The target was a protein from Thorsellia anophelis DSM 18579 that contains a cyanophage baseplate Pam3 plug gp18 domain, and the binder was a 122-residue nanobody.

Target sequence, possibly one domain of the protein: MLKIPLDRDAYFQQSFELSPDYRIQITFRFNSIATDWMIDVFDYHLQRYVAQGVALVVGVPLLWRHPIDYFFLLNDLSGLDIDPFSVNDLANRFEFYVLMKNELKA

Starting nanobody: QVQLQESGGGLVQAGGSLRLSCAASGTISFIYSMGWYRQAPGKERELVASINMVGTTNYADSVKGRFTISRDNAKNTVYLQMNSLKPEDTAVYYCAVGLSFTSLRGGSADYWGQGTQVTVSS

Predicted starting complex, target first:
Amino acid sequence: MLKIPLDRDAYFQQSFELSPDYRIQITFRFNSIATDWMIDVFDYHLQRYVAQGVALVVGVPLLWRHPIDYFFLLNDLSGLDIDPFSVNDLANRFEFYVLMKNELKA
Amino acid sequence: QVQLQESGGGLVQAGGSLRLSCAASGTISFIYSMGWYRQAPGKERELVASINMVGTTNYADSVKGRFTISRDNAKNTVYLQMNSLKPEDTAVYYCAVGLSFTSLRGGSADYWGQGTQVTVSS
Repeated sequence: MLKIPLDRDAYFQQSFELSPDYRIQITFRFNSIATDWMIDVFDYHLQRYVAQGVALVVGVPLLWRHPIDYFFLLNDLSGLDIDPFSVNDLANRFEFYVLMKNELKA
Repeated sequence: QVQLQESGGGLVQAGGSLRLSCAASGTISFIYSMGWYRQAPGKERELVASINMVGTTNYADSVKGRFTISRDNAKNTVYLQMNSLKPEDTAVYYCAVGLSFTSLRGGSADYWGQGTQVTVSS
């Protein structure tokens, strides 16, 4: 699994390789109306968004049911398991991970 | 459905150690959290320790520094290393599993083990 860096801005992007020649870009954006964080995921290998407007929630394998080989987890370092609800709490309280689905098989 | 198989309980003298194990099996593909509860006679069941998929742990204050929880995601197995045991640690210890939307910190779990007795004599 890879830990994805989180910035302190209300809007930022992270691009990286999951494996050699397999690049994705994640856009993180704060929705001030709903007071939640959202992500959009662009897959350069598939040349499309595999998801847009996905809410960042704790304890859920994000994109698990999508037809892709990876998924995401949001980990609340405080242990309270409260979803991020402000601009300041994402980078201050959370870690964000991408995992390959085959990492869960025995 | 998920089956939980606990092992490692028993009788030990104060200051001793035990290691509990719990293997989860069945038809699920995702286990968010695993952990241990305990219940002593006449007391409410309490969370002892929990660990999530990425290795974040929580401990009851009474066991911090003495107990260590660990997890093998490939085997869906959780362990509890219990050191410096005290008579007040005597209880039935229950393995607990939380799936995608369940947190063990809230006193609930999706699946429970049958329990294993830990007895610490003075």

The target site comprised strand residues F71, L73, N75, Y97 and L99, helix residue E103, and loop residues M1, V58, G59, P61, W64, R65, D81, L104, K105 and A106. Numbering runs sequentially along each chain, without an antibody scheme.

Every structure and binding verdict here came from computation, with no experiment behind it. Each mutant was made from the best design so far and compared with it. That was initially the starting nanobody, which could not be placed reliably on the target.

## Mutant 1: M53A and V54F

M53A shortened one side chain in the binder's CDR2 loop, and V54F made its neighbor aromatic. Neither original residue had dependable contacts. Checked in silico, the pair looked like a downgrade and was dropped. The placement stayed uncertain, and neither mutation could be blamed individually.

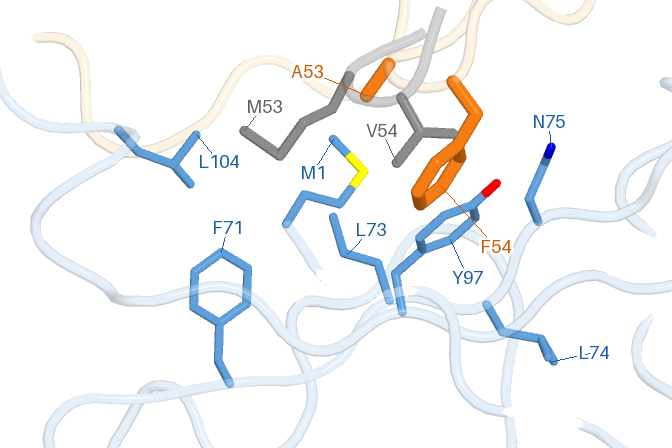
M53A and V54F are shown with target M1, F71, L73, N75, Y97 and L104, with old side chains gray, new ones orange and target residues blue. Only one of the repeated predictions is pictured each time, with dashes for its possible hydrogen bonds; the discussion ignores those that don't recur across predictions.

## Mutant 2: V54H

V54H replaced the same small hydrophobic valine, whose partners were unknown, with a polar ring. Put simply, the nanobody was predicted to stick less tightly, so valine stayed. Burying histidine can be costly without a hydrogen-bond partner, but the model was too uncertain to show whether that happened.

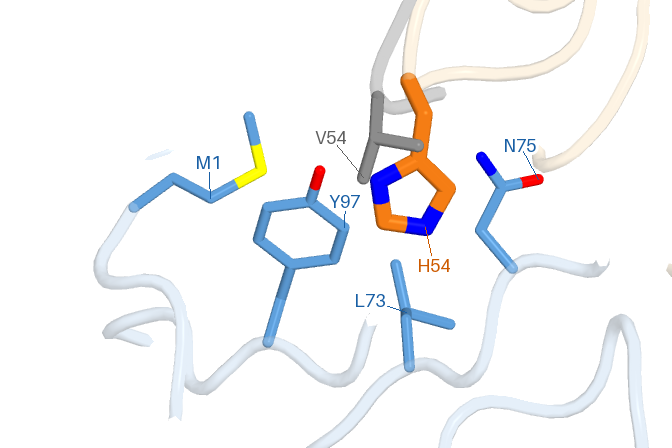
V54H is shown with target M1, L73, N75 and Y97.

## Mutant 3: V54L

V54L kept this unplaced CDR2 position hydrophobic, adding a carbon and moving the branch away from the backbone. Taken on its own, it appeared to disfavor predicted binding and was discarded. No trustworthy contacts emerged, though hydrophobicity alone seemed insufficient here.

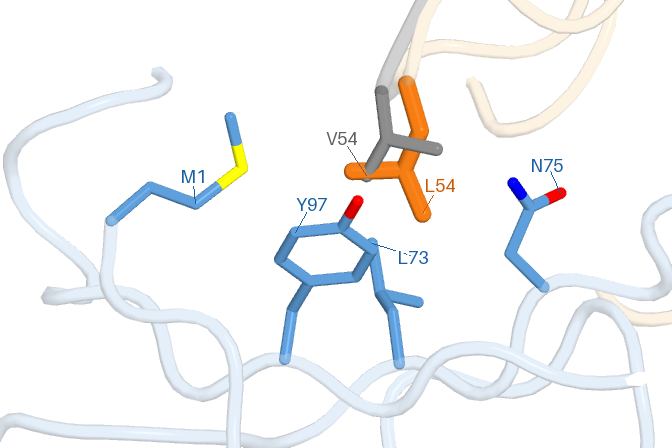
V54L is shown with target M1, L73, N75 and Y97.

## Mutant 4: T56R

T56R exchanged a short, hydroxyl-bearing CDR2 residue with no established partner for a long, positively charged one. The computation marked it as a downgrade, and threonine remained. With the binding mode unresolved, the effects of size and charge could not be separated.

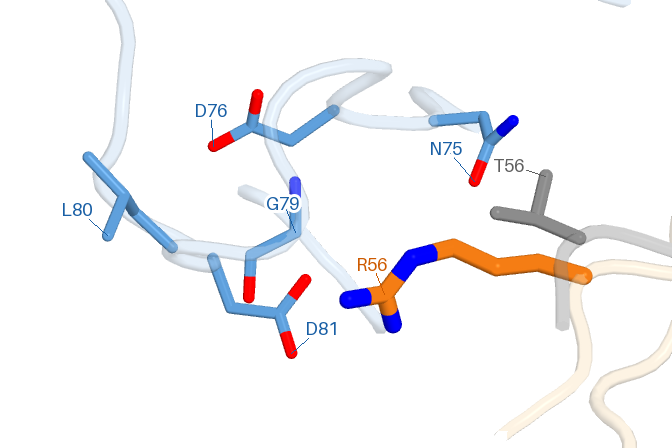
T56R is shown with target N75, D76, G79, L80 and D81.

## Mutant 5: N52Y

N52Y put a large aromatic ring in place of a compact CDR2 amide, whose contacts were also unknown. The mutant was expected to hold the target less tightly and was set aside. Its position on the target remained doubtful, leaving no structural explanation.

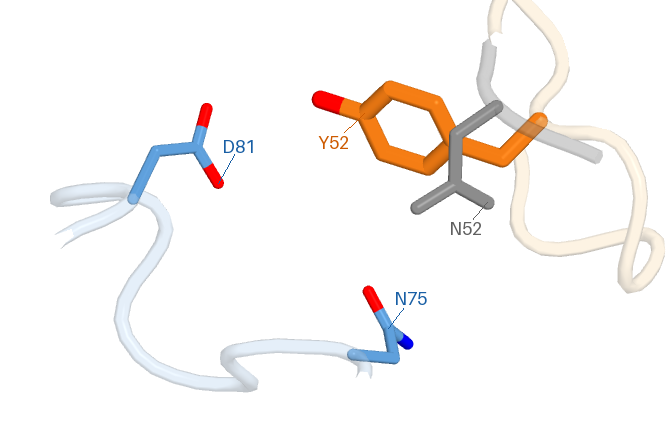
N52Y is shown with target N75 and D81.

## Mutant 6: V54Y

V54Y gave binder position 54, still without assigned partners, a ring tipped with a hydroxyl. By itself, it appeared to disfavor modelled binding and was not kept. Bulk may have been a problem, as with the other larger replacements, but no reliable contacts supported that idea.

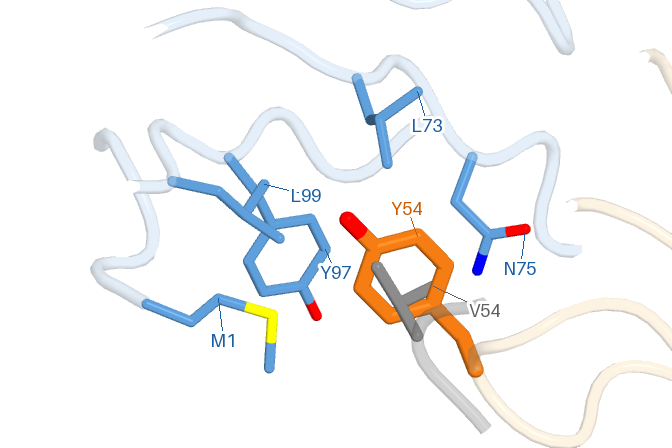
V54Y is shown with target M1, L73, N75, Y97 and L99.

## Mutant 7: V54I

V54I added just one carbon to the unplaced valine, preserving its branch next to the backbone. In silico, this too looked like a downgrade, and the placement stayed unsettled. Valine was retained. Every replacement had been larger, suggesting limited room, although all were tested in a poorly defined complex.

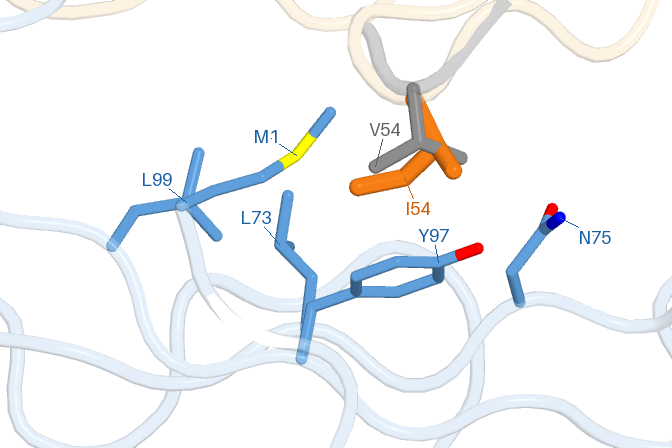
V54I is shown with target M1, L73, N75, Y97 and L99.

## Mutant 8: Y32N and T56Y

Y32N removed a ring from the binder's CDR1, while T56Y added one to CDR2. Neither original residue had known partners. Together they were predicted to loosen the nanobody's grip and were dropped. The model offered no dependable contacts, and either mutation could have been responsible.

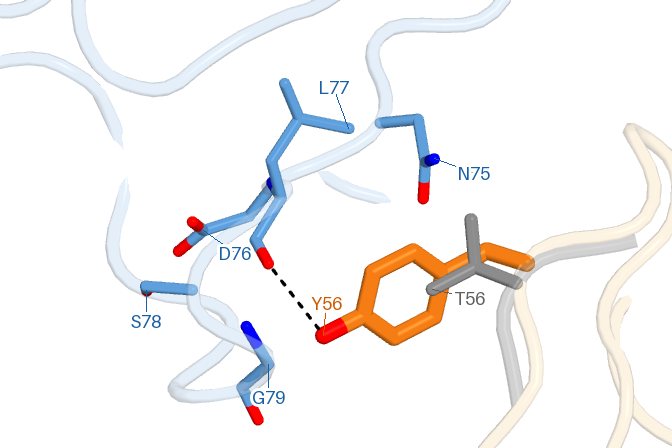
T56Y is shown with target N75, D76, L77, S78 and G79.

## Mutant 9: Y32K and N52S

Y32K introduced a positive charge into CDR1, and N52S shortened a polar CDR2 side chain, both at positions with undetermined contacts. As a pair, they appeared to disfavor computed binding and were discarded. The complex remained ill defined. Both mutants lacking binder Y32 had fared worse, but each carried another mutation.

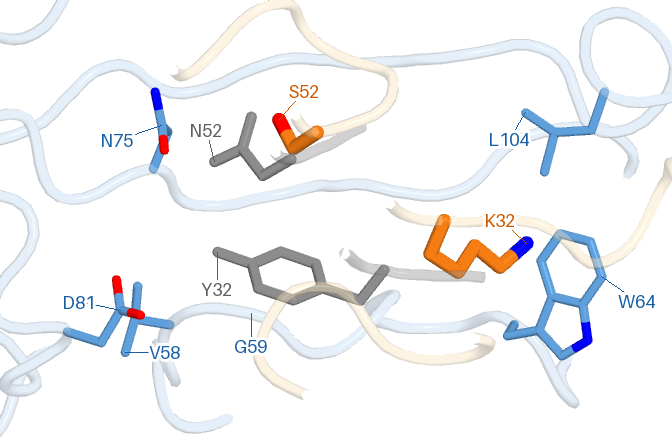
Y32K and N52S are shown with target V58, G59, W64, N75, D81 and L104.

## Mutant 10: S103R and R105M

S103R added a positive charge to the binder's CDR3, and R105M removed one nearby. Neither old side chain had a reliable partner. Checked computationally, the pair looked like a wash, so the starting nanobody remained the best design so far. No dependable placement appeared, and two neutral mutations could not be distinguished from two that cancelled.

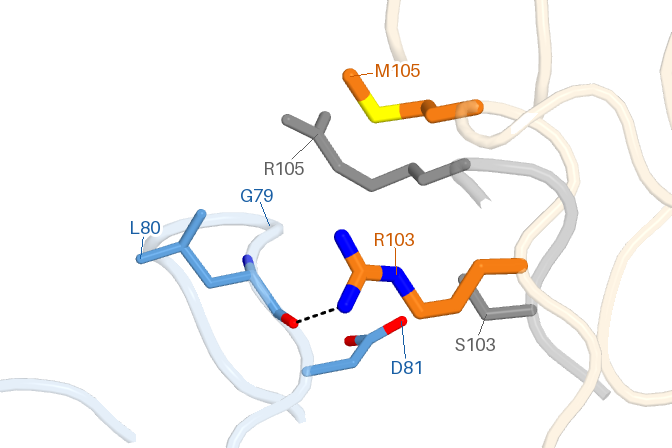
S103R and R105M are shown with target G79, L80 and D81.

## Mutant 11: M53V

M53V replaced a long, flexible CDR2 methionine, with no assignable contacts, by a short, branched valine. Put simply, the nanobody was predicted to stick far more tightly, and this became the best design so far.

The complex now had a credible arrangement, with binder V53 resting against target L104. Valine probably supplied a compact hydrophobic surface that fitted the leucine without having to accommodate methionine's length. Unlike alanine, tried earlier alongside V54F, it also retained some bulk.

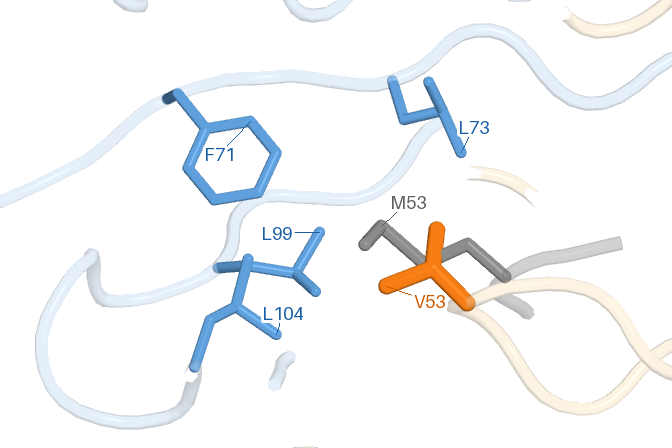
M53V is shown with target F71, L73, L99 and L104.

## Mutant 12: F101Y and R105K

F101Y added a hydroxyl to a CDR3 ring that lay against target V58, G59 and D81. R105K shortened a CDR3 residue that formed a salt bridge with target D81. Taken together, they appeared to favor predicted binding, and both were carried forward.

Binder Y101 touched the same residues, and binder K105 preserved the salt bridge. Both mutations retained chemistry suited to this loop surface: a flat ring against glycine and valine, and a positive charge beside aspartate. The unchanged contacts did not explain the gain, and neither mutation could be credited alone.

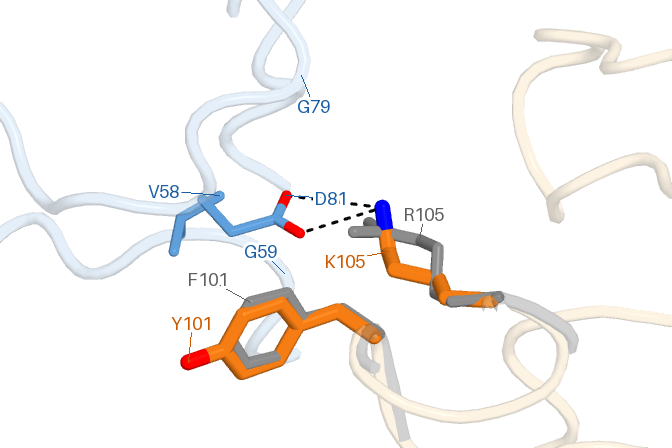
F101Y and R105K are shown with target V58, G59, G79 and D81.

## Mutant 13: F30P

F30P put proline in place of a CDR1 phenylalanine nestled among target P61, W64, F71 and L104. In silico, it looked like a large downgrade, so phenylalanine stayed.

Proline still met target P61, W64 and L104 but no longer reached F71. Binder V53 gained contact with target L73 while V54 lost it, and the backbone hydrogen bond between binder N73 and target K105 disappeared. The smaller ring probably underfilled this hydrophobic patch, and proline's constrained backbone may have contributed to the wider shift.

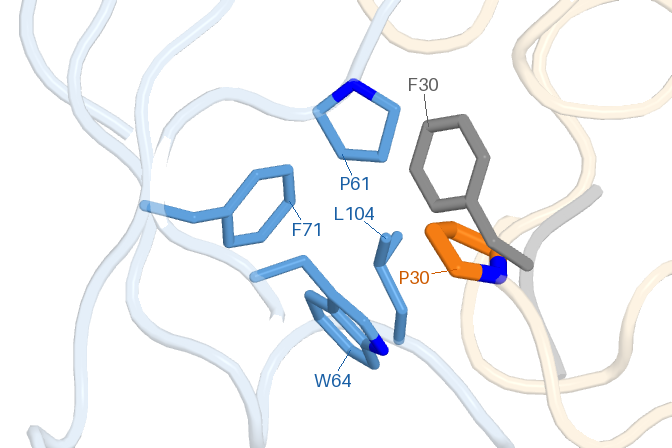
F30P is shown with target P61, W64, F71 and L104.

## Mutant 14: Y101H

Y101H put a smaller, more polar ring into CDR3, where tyrosine lay against target V58, G59 and D81. The mutant was predicted to stick about as tightly as before, and tyrosine was retained.

Histidine kept those contacts and added a hydrogen bond to the backbone of target V58. That bond may have been offset by reduced ring surface or the cost of shedding water. An extra hydrogen bond need not improve a design.

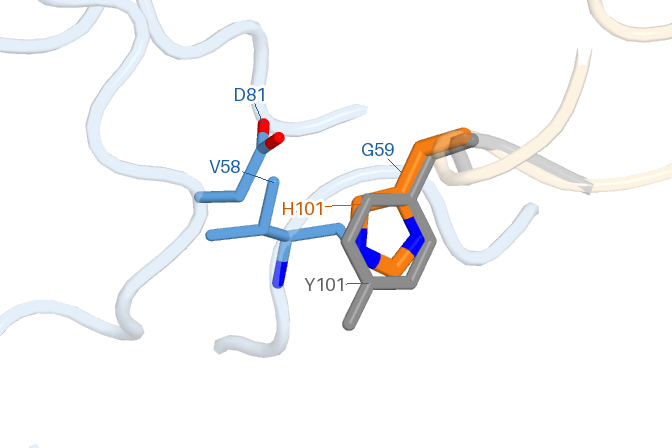
Y101H is shown with target V58, G59 and D81.

## Mutant 15: S29D

S29D introduced a negative charge at a CDR1 serine that only grazed target W64. Taken on its own, it appeared to favor modelled binding and joined the best design so far.

Binder D29 formed a hydrogen bond to target W64 and a salt bridge with target R65. Its carboxylate probably suited the spot because tryptophan can donate a hydrogen bond and the adjacent arginine offers an opposite charge.

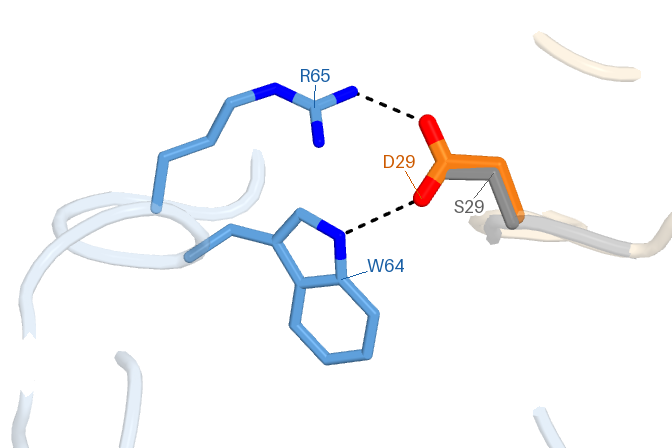
S29D is shown with target W64 and R65.

## Mutant 16: T56V

T56V swapped a hydroxyl for a methyl group at a CDR2 threonine that was hydrogen-bonded to target N75. Checked in silico, it looked like a severe downgrade and was dropped.

Valine merely brushed target N75, and binder Y101 lost contact with target V58. Since valine and threonine have nearly the same shape, the missing hydroxyl was the likely cause. A need for a small polar residue would also fit the earlier results with arginine and, in a pair, tyrosine.

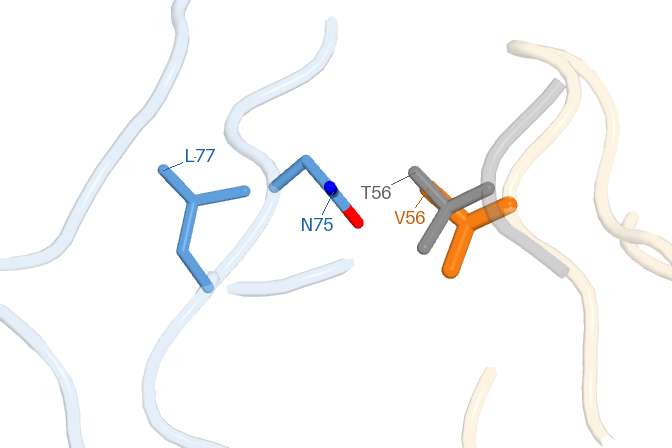
T56V is shown with target N75 and L77.

## Mutant 17: V53A

V53A trimmed the CDR2 valine resting against target L104 to a single methyl group. The nanobody was predicted to stick far less tightly, so valine was kept.

Alanine lost L104 and made only glancing contact with target M1, L73 and L99. Binder framework residues N73 and N76 also lost their hydrogen bonds to the backbone of target K105. Valine may therefore have helped hold this end of the target against the framework. Alanine seemed too small for that job, and methionine too long or flexible.

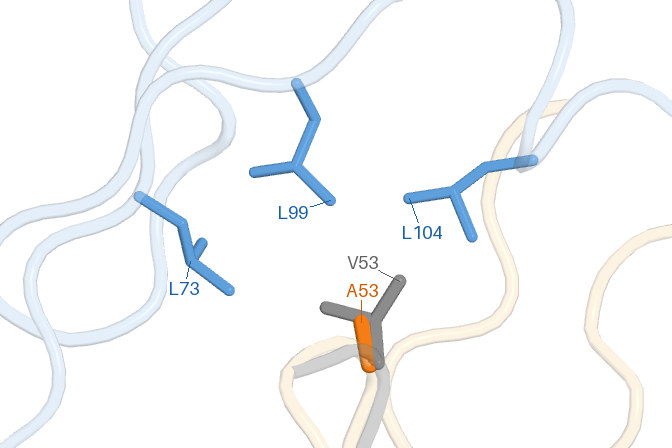
V53A is shown with target L73, L99 and L104.

## What the target wants from a binder

The best design overall was mutant 15, carrying S29D, M53V, F101Y and R105K. Its interface was confidently modelled, and its predicted binding was far better than that of the starting nanobody.

Final sequence: QVQLQESGGGLVQAGGSLRLSCAASGTIDFIYSMGWYRQAPGKERELVASINVVGTTNYADSVKGRFTISRDNAKNTVYLQMNSLKPEDTAVYYCAVGLSYTSLKGGSADYWGQGTQVTVSS

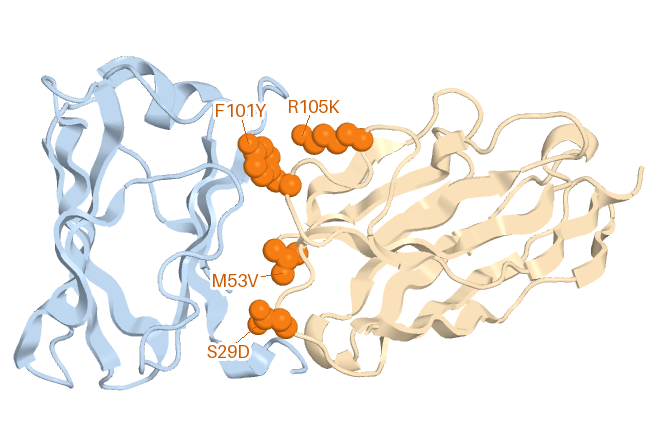
The whole final complex is shown with the target pale blue, the binder pale orange and the side chains that differ from the start as orange spheres.

The predictions favored a hydrophobic center: a large aromatic at binder position 30 against target P61, W64, F71 and L104, and a compact, branched valine at 53 against L104. Binder V54 lay against target M1, L73, N75 and Y97, and binder Y32 against target G59 and L73, although replacements at those positions were tested only before the placement was reliable.

Around that center, the models favored matched polar groups. Binder D29 paired with target W64 and R65, binder N52 and T56 hydrogen-bonded to target N75, and a positive residue at binder position 105 met target D81. At binder position 101, tyrosine and histidine served about equally against target V58, G59 and D81. The framework contributed too, with binder N73 and N76 bonding to the backbone of target K105, and binder A74 to that of target E103.

The predictions argued most strongly against proline at binder position 30, alanine or methionine at 53, and removing the hydroxyl at 56. More tentatively, they discouraged larger side chains at 52, 54 and 56, and giving up the ring at 32.